A minibinder for a bacterial antibiotic resistance kinase

The surface this binder covers lies near the start of the target's chain, where a short helix leads through a loop into a strand, beside a neighbouring strand and its turn. The target is an aminoglycoside/hydroxyurea antibiotic resistance kinase from the Rhizobium/Agrobacterium group, and the binder is an 86-residue helical protein that meets it with its second and third helices. All structures and effects on binding here are a model's educated guesses, not measurements.

Target sequence: MTENLAQTPIPAKLTRRWSIFSAFLIADTPTSLVYRVTLADASSAIVKALKPKGMGELPGMAFLEWCEGYGAVRLIDRVDHICLLEDAGDMTLREYRVVHGETSSNAIIVDTLKKLHSDRPRPAPESTPLREHFEALFKRALRETNDELSPVLRHAASIAEDLLSNQVNVRPLHGDLHHDNIIFSHDRGWLAIDPQGLLGDAAYDVANVFGNPLGAFDDIINPARIATLVSLFADALGCHEEKILRYALAHVGVSICWSLEDGDTVLSNDNARERLAFFNVAASLL

Starting binder: MKLKITKENREQLEELKKLAETNPEEFADKFVEFMIQFINDNDEFFMALGKEAIDAYFGLLDAYEEGNYEKVKEFFEEFLKFLKKQ

Co-folded model of the target and the binder:
């Protein structure tokens, strides 16, 4: 059933270089192909190959290399846009949260964040500037004509511009931290995966948690949950609660823009509708 | 743990037999492609056979990368003998 019949198989040269005995495609996304591989020594690993649309994720590979396994999976090797990664297993924090609850899940997020944001004795990796990360929001806010969406995008863009003009504690960031990107390794505990590799204000790195996990819409738009997360992350990052909330609003704005960039409408795109609903609730808390 | 040989596999093997006699470079490309997929489809079986099976597979890949098409054909002939015993 899950047999690997890859249309773009791992090149034979890399199969030999990494001693890959077998490879099974486990994800085929617009930006990447992801394989679980068994190596000649019977150990498991992950191969991630970036597609042309995904080349902007190269800073994420540099971020993993820079982390050297502290808070995140290890990058074992990389050849161009293809990398060999530690296999952290299959248990996501989203699945854990269902069984053990939001409070326990949030504690794991904070612990992971602190590891990722620890000081390291080496130069920051090549990273995408946070302002560049927000370009889709700035561009779309200027041209959006939908009556429901236009005021939201303009408000989010205004918030983002203010935040980006006043960044503090600028550092390497994961850039995509949320429940599906934290995996339980039986050997090493909770590890982050799939970073974007940004450089910017540390307060941004929790922004995507607010709109997650997938499937938790009623919780996502719950004002009490939003307030709890704001308080928790402001404490963890040592900044004002308003800043955390403003980064969440800005992020949701750009997330809507990414969801609509292939021609979907807000009516036809579930992520955009959920993000719009979130924005309306969270903005009322400012 | 059983070796899985599909109808499509058998058709591919017959085509490989023809290519081995007429077009060595195309044969090598197609045989390596076949073997990568065939081992993927039967990875537990081949892993259980142990080091000799694993070494033979990587030996095939080495021969292919060196452009040693005669050696690749030798691996194919050994593979056919192996299948006959199954």

Each mutant is made from, and compared with, the current lead, which at first is the starting binder.

1. Would Phe58→Leu, in the binder's third helix, make the binder better? Result: Probably not; predicted binding is worse. Phe58 lies against the target's Arg16, Ser19, Ile20 and Ala40, whereas leucine reaches only Ser19. Both side chains are hydrophobic, so the loss seems to come from shape: a broad, flat ring spans more of this surface. The swap is dropped.

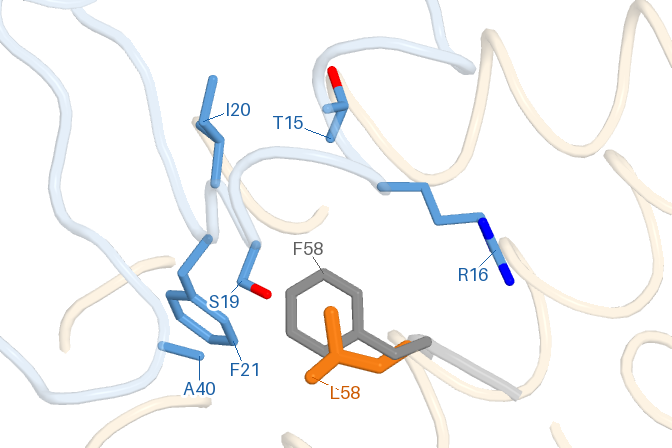
Phe58→Leu near target Arg16, Ser19, Ile20 and Ala40, with the old side chain in gray, the new one in orange and target residues in blue. Only one of the repeated predictions is pictured each time, with dashes for its possible hydrogen bonds; a bond that most other predictions lack is treated as absent in the text.

2. Would Asp43→Leu, in the second helix, be a step backward for this binder? Result: Yes, predicted binding worsens sharply. Asp43 hydrogen-bonds to the target's Ser22 and rests against Ser22 and Phe24. With leucine, the model cannot place the binder reliably. Leucine gives up the hydrogen bond and also brings a bulkier, greasy branch that may not fit against the strand; this mutant alone cannot separate the two effects. Asp43 stays.

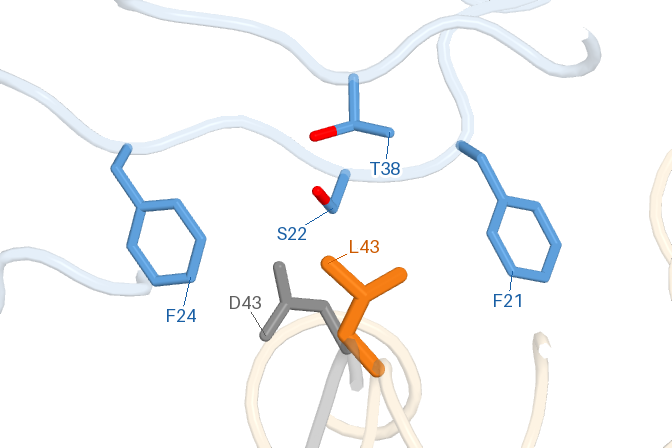
Asp43→Leu beside target Phe21, Ser22 and Phe24.

3. Does Tyr57→Phe, in the third helix, improve complementarity at the interface? Result: Yes, modelled binding improves. Tyr57 sits against the target's Phe21. Phenylalanine keeps that contact and adds the target's Thr15, which the binder's Leu61 now touches too. Burying a hydroxyl without a partner is costly, so removing it may let the helix settle closer. This mutant becomes the current lead.

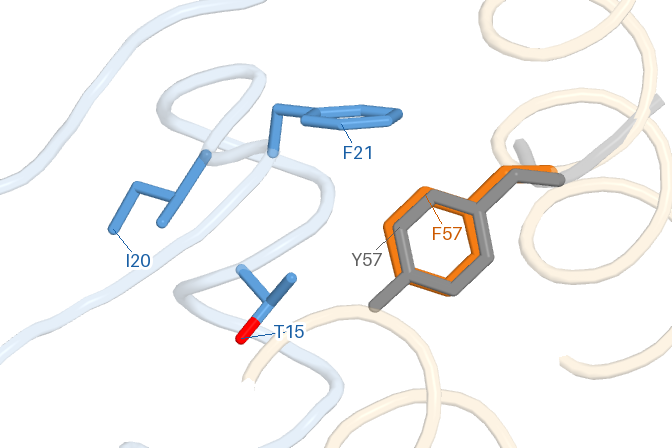
Tyr57→Phe with target Thr15, Ile20 and Phe21.

4. Does the Ile36→Thr mutant, changed in the second helix, still hold onto the target as well as before? Result: No, it is predicted to hold on far less well. Ile36 covers the target's Ala12, while threonine finds no lasting contact. The binder's Met47 picks up the target's Ala42, but Phe57 lets go of target Thr15 and Leu61 of target Arg16. A smaller, more polar side chain apparently loosens the grip along the target's helix. Ile36 is kept.

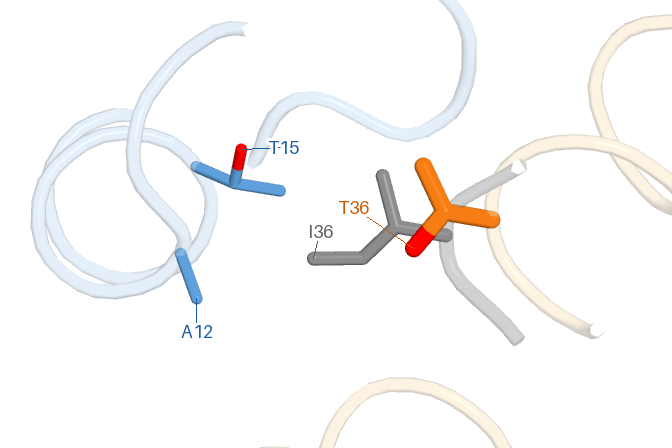
Ile36→Thr next to target Ala12 and Thr15.

5. True or false: the mutant combining Phe46→Ile in the second helix with Phe58→Leu and Glu65→Arg in the third binds less tightly than the current lead. Result: True, and by a wide margin in the prediction. In the current lead, Phe46 touches the target's Phe21, Phe58 stretches from target Arg16 across the loop to Phe21 and Ala40, and Glu65 leans on Arg16. The mutant has no dependable binding position. It loses both rings and may put a positive charge beside Arg16. Phe58→Leu was already harmful alone, but the blame here cannot be divided, and none of the swaps is retained.

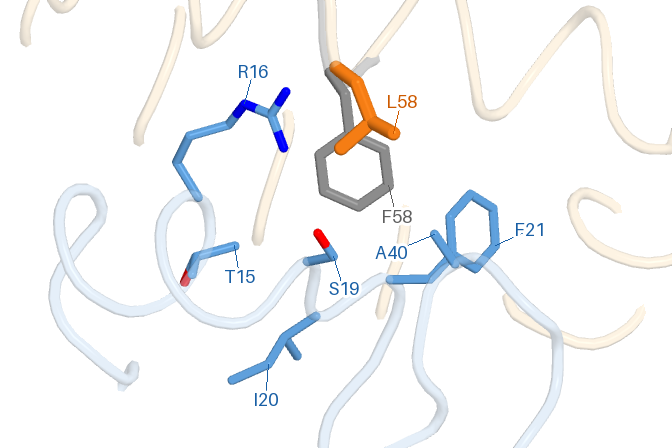
Phe58→Leu near target Arg16, Ser19, Ile20, Phe21 and Ala40, with the mutant overlaid on the earlier design's pose.

6. What does Phe57→Ala do to the binder's affinity for the target? Result: It lowers the predicted affinity greatly. The ring at 57 bridges the target's Thr15 and Phe21, and with only a methyl group there the model settles on no clear arrangement. Since tyrosine also supports a complex, the ring's bulk is probably what this spot needs. Phe57 remains.

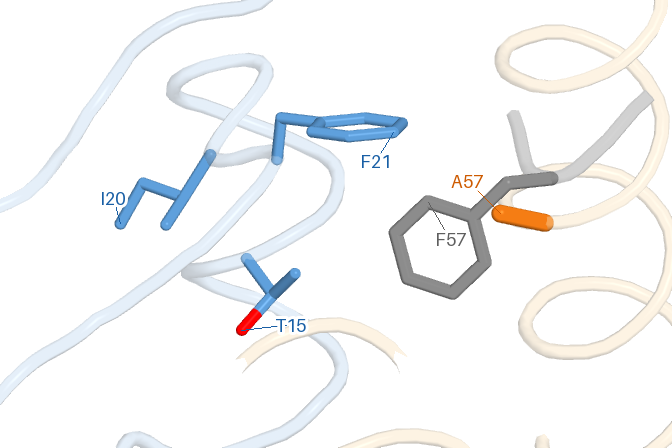
Phe57→Ala facing target Thr15, Ile20 and Phe21.

7. Would Asn40→Gln, in the second helix, make the binder better? Result: Probably not; it looks worse in the model. Asn40 touches the target's Ser22 and Ala23 and hydrogen-bonds to the Ala23 backbone. Glutamine, one carbon longer, still touches Ala23 but bonds to the target's Gln7 instead. The binder's Met47 gains target Thr38, while Asp43 no longer packs against target Ser22 and Phe24, nor Asp62 against target Arg16. The extra length seems to overshoot the strand and disturb the fit nearby. The swap is discarded.

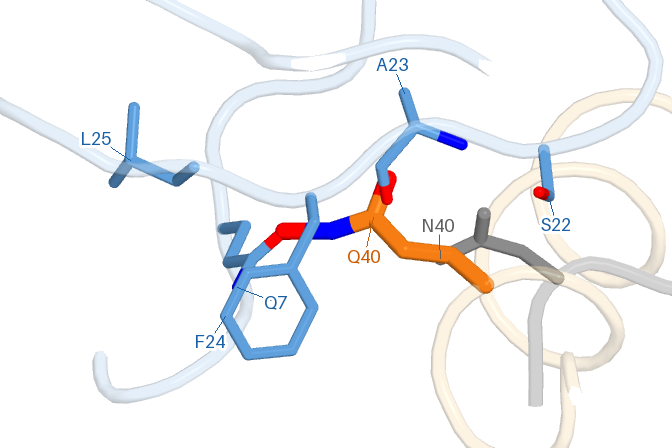
Asn40→Gln among target Gln7, Ser22, Ala23 and Phe24.

8. Would Asn40→Lys be a step backward? Result: Yes, computed binding becomes much worse. Where asparagine bonds to the backbone of the target's Ala23, lysine leaves the binder without a convincing placement. Its long, charged side chain is likely a poor match for so close an approach to the strand. The current lead is unchanged.

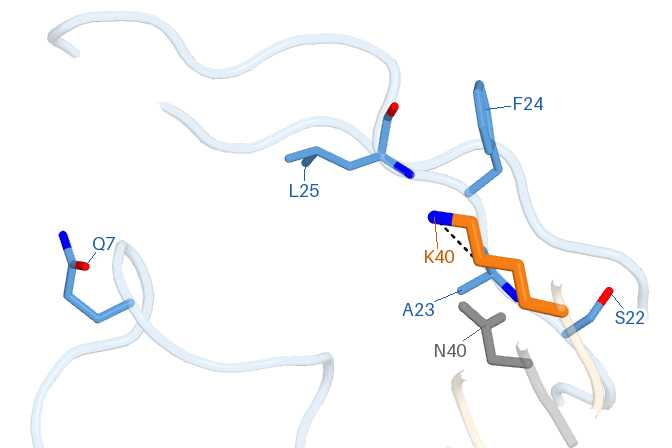
Asn40→Lys by target Gln7, Ser22, Ala23 and Phe24.

9. Does Asn40→Ser improve complementarity with the target? Result: Yes, predicted binding improves greatly. Serine keeps the contact with the target's Ser22 and the hydrogen bond to the Ala23 backbone, though it no longer packs against Ala23. No new contact accounts for the gain. Taken with glutamine and lysine, it suggests that space is tight and a short side chain makes the same bond with less crowding. Ser40 joins Phe57 in the current lead.

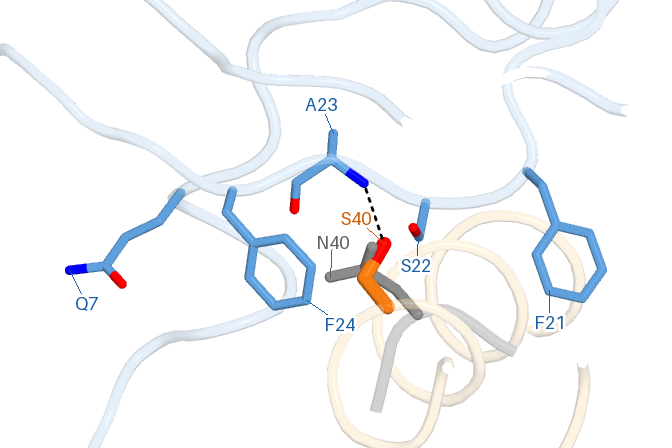
Asn40→Ser alongside target Phe21, Ser22 and Ala23.

10. Does the Ile39→Trp mutant, changed in the second helix, still hold onto the target as well as before? Result: No, its expected hold is far weaker. Ile39 is part of the hydrophobic cluster around the target's Phe21. With tryptophan, the model finds no trustworthy way to dock the binder, probably because the large double ring overfills the space. The swap is rejected.

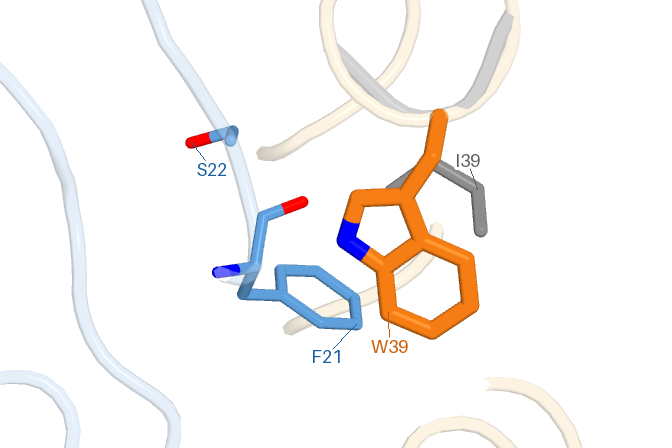
Ile39→Trp near target Phe21 and Ser22, with the mutant superimposed on the earlier design's pose.

11. True or false: the Met47→Arg mutant, changed in the second helix, binds less tightly than the current lead. Result: False; predicted binding is roughly equal. Arginine's carbon chain takes over methionine's contacts with the target's Phe21 and Ala42, and the new residue adds a hydrogen bond to the backbone of target Leu39. The cost of pulling a charged group out of water may cancel that gain. The current lead keeps Met47.

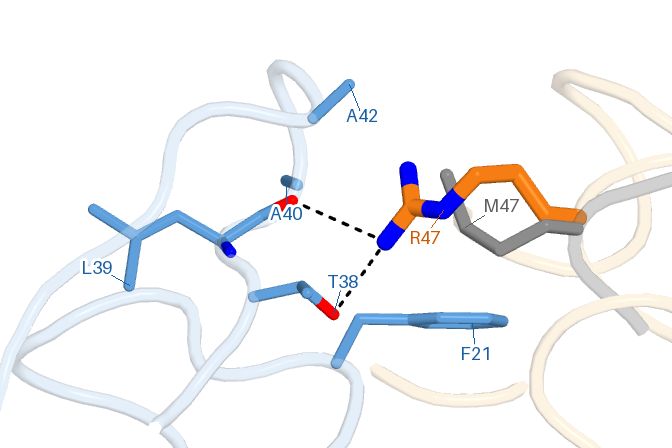
Met47→Arg with target Phe21, Thr38, Leu39 and Ala42.

12. What do Met47→Arg, Glu65→Gly and Glu78→Asp together do to the binder's affinity? Result: Nothing meaningful; modelled affinity holds steady. Arg47 again lies on the target's Phe21 and Ala42, now hydrogen-bonding to target Thr38 and the backbones of Leu39 and Ala40. Glycine at 65 gives up the contact with target Arg16, and position 78, in the fourth helix, makes no stable contact with either side chain. The swaps may each matter little, or their effects may offset one another. This mutant is set aside.

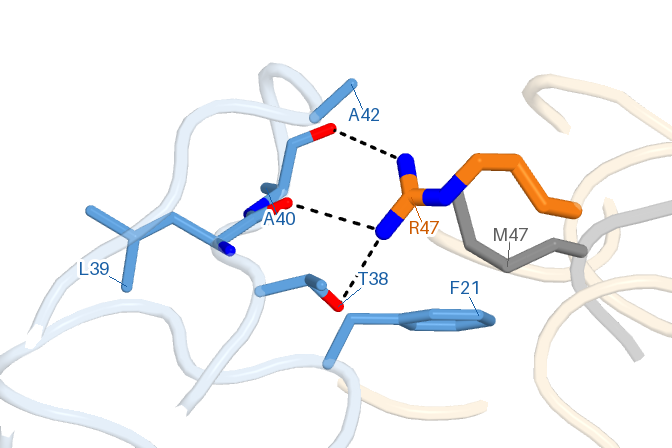
Met47→Arg beside target Thr38, Leu39, Ala40 and Ala42.

13. Would Glu65→Leu make the binder better? Result: Probably not; predicted binding looks unchanged. Glu65 touches the target's Arg16, while leucine spreads over Ala12, Lys13 and Arg16. The wider contact may bring little because it lies against charged side chains, and because it removes a negative charge from their neighbourhood. Glu65 stays.

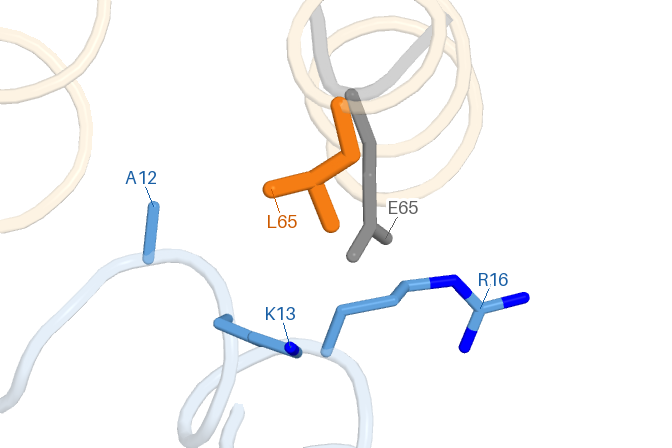
Glu65→Leu against target Ala12, Lys13 and Arg16.

14. Would Phe58→Val be a step backward? Result: Yes, a large one in the prediction. In the current lead, Phe58 covers the target's Ser19, Ile20 and Ala40; with valine, the binder's position becomes uncertain. Valine is shorter than leucine and less comfortable in a helix, and both results point to a need for the ring's reach. Phe58 is retained.

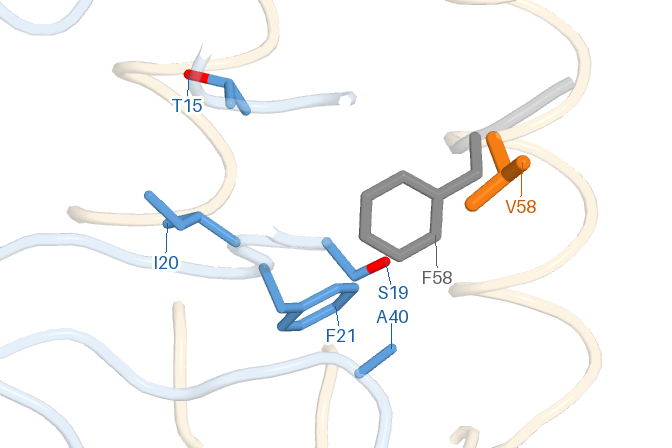
Phe58→Val near target Ser19, Ile20 and Ala40, with the mutant placed on the earlier design's pose.

15. Does combining Ile39→Val, Asp43→Ala and Met47→Arg, all in the second helix, improve complementarity? Result: Yes, computed binding improves. Val39 still touches the target's Phe21. Ala43 trades aspartate's contacts with target Ser22 and Phe24, including the Ser22 hydrogen bond, for packing on Phe21. Arg47 keeps target Phe21 and Ala42 and bonds to Thr38 and the backbones of Leu39 and Ala40. The binder's Phe58 also gains Phe21, while Phe57 loses target Thr15. Smaller side chains at 39 and 43 may let the helix sit closer, which would fit the poor showing of tryptophan and leucine there. Met47→Arg was neutral alone and the other swaps are untested singly, so the credit belongs to the combination, which becomes the current lead.

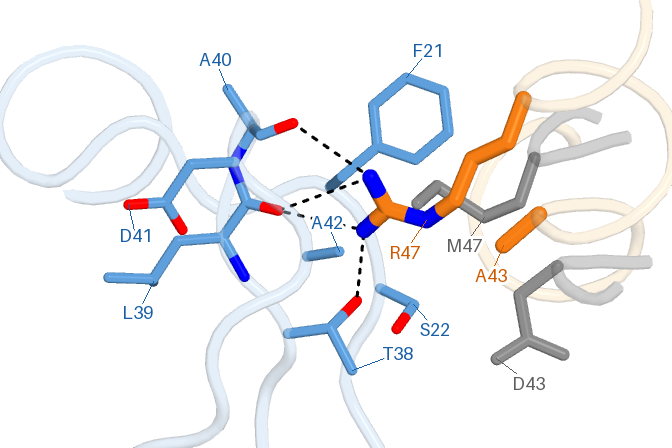
Met47→Arg and Asp43→Ala with target Phe21, Ser22, Thr38, Leu39, Ala40 and Ala42.

That mutant is the best design overall. It carries Ile39→Val, Asn40→Ser, Asp43→Ala, Met47→Arg and Tyr57→Phe, and is predicted to bind far better than the starting binder, with a confidently modelled interface.

Final binder: MKLKITKENREQLEELKKLAETNPEEFADKFVEFMIQFVSDNAEFFRALGKEAIDAFFGLLDAYEEGNYEKVKEFFEEFLKFLKKQ

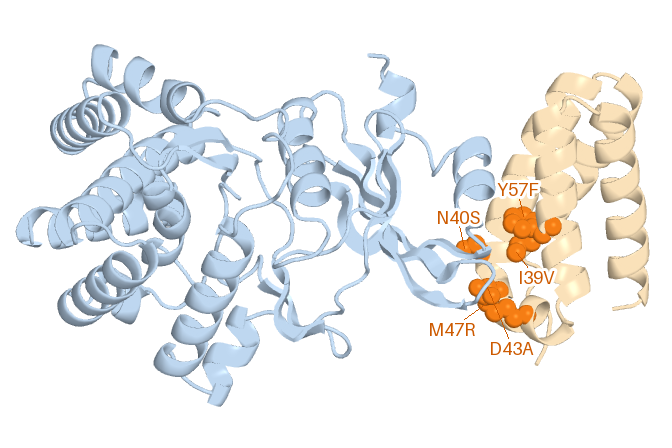
The whole final complex, with the target in pale blue, the binder in pale orange and the side chains that differ from the start as orange spheres.

What does this target want from a binder? The predictions favor a snug, largely hydrophobic cradle around its Phe21, formed by the binder's Val39, Ala43, Phe46, Arg47, Ile54, Phe57 and Phe58. Binder positions 57 and 58 do best with phenylalanine, and 36 prefers isoleucine to threonine against the target's helix, where the binder's Leu61 and Tyr64 also rest and Asp62 forms a salt bridge with target Arg16. Facing the target's strand, the predictions favor small side chains: serine at 40 to bond with the Ala23 backbone, and valine at 39 and alanine at 43, at least when combined with Arg47. Position 47 accepts methionine or arginine, and 65 tolerates glutamate or leucine. They argue against shrinking the rings at 57 and 58, lengthening the side chain at 40, or adding bulk at 39 and 43.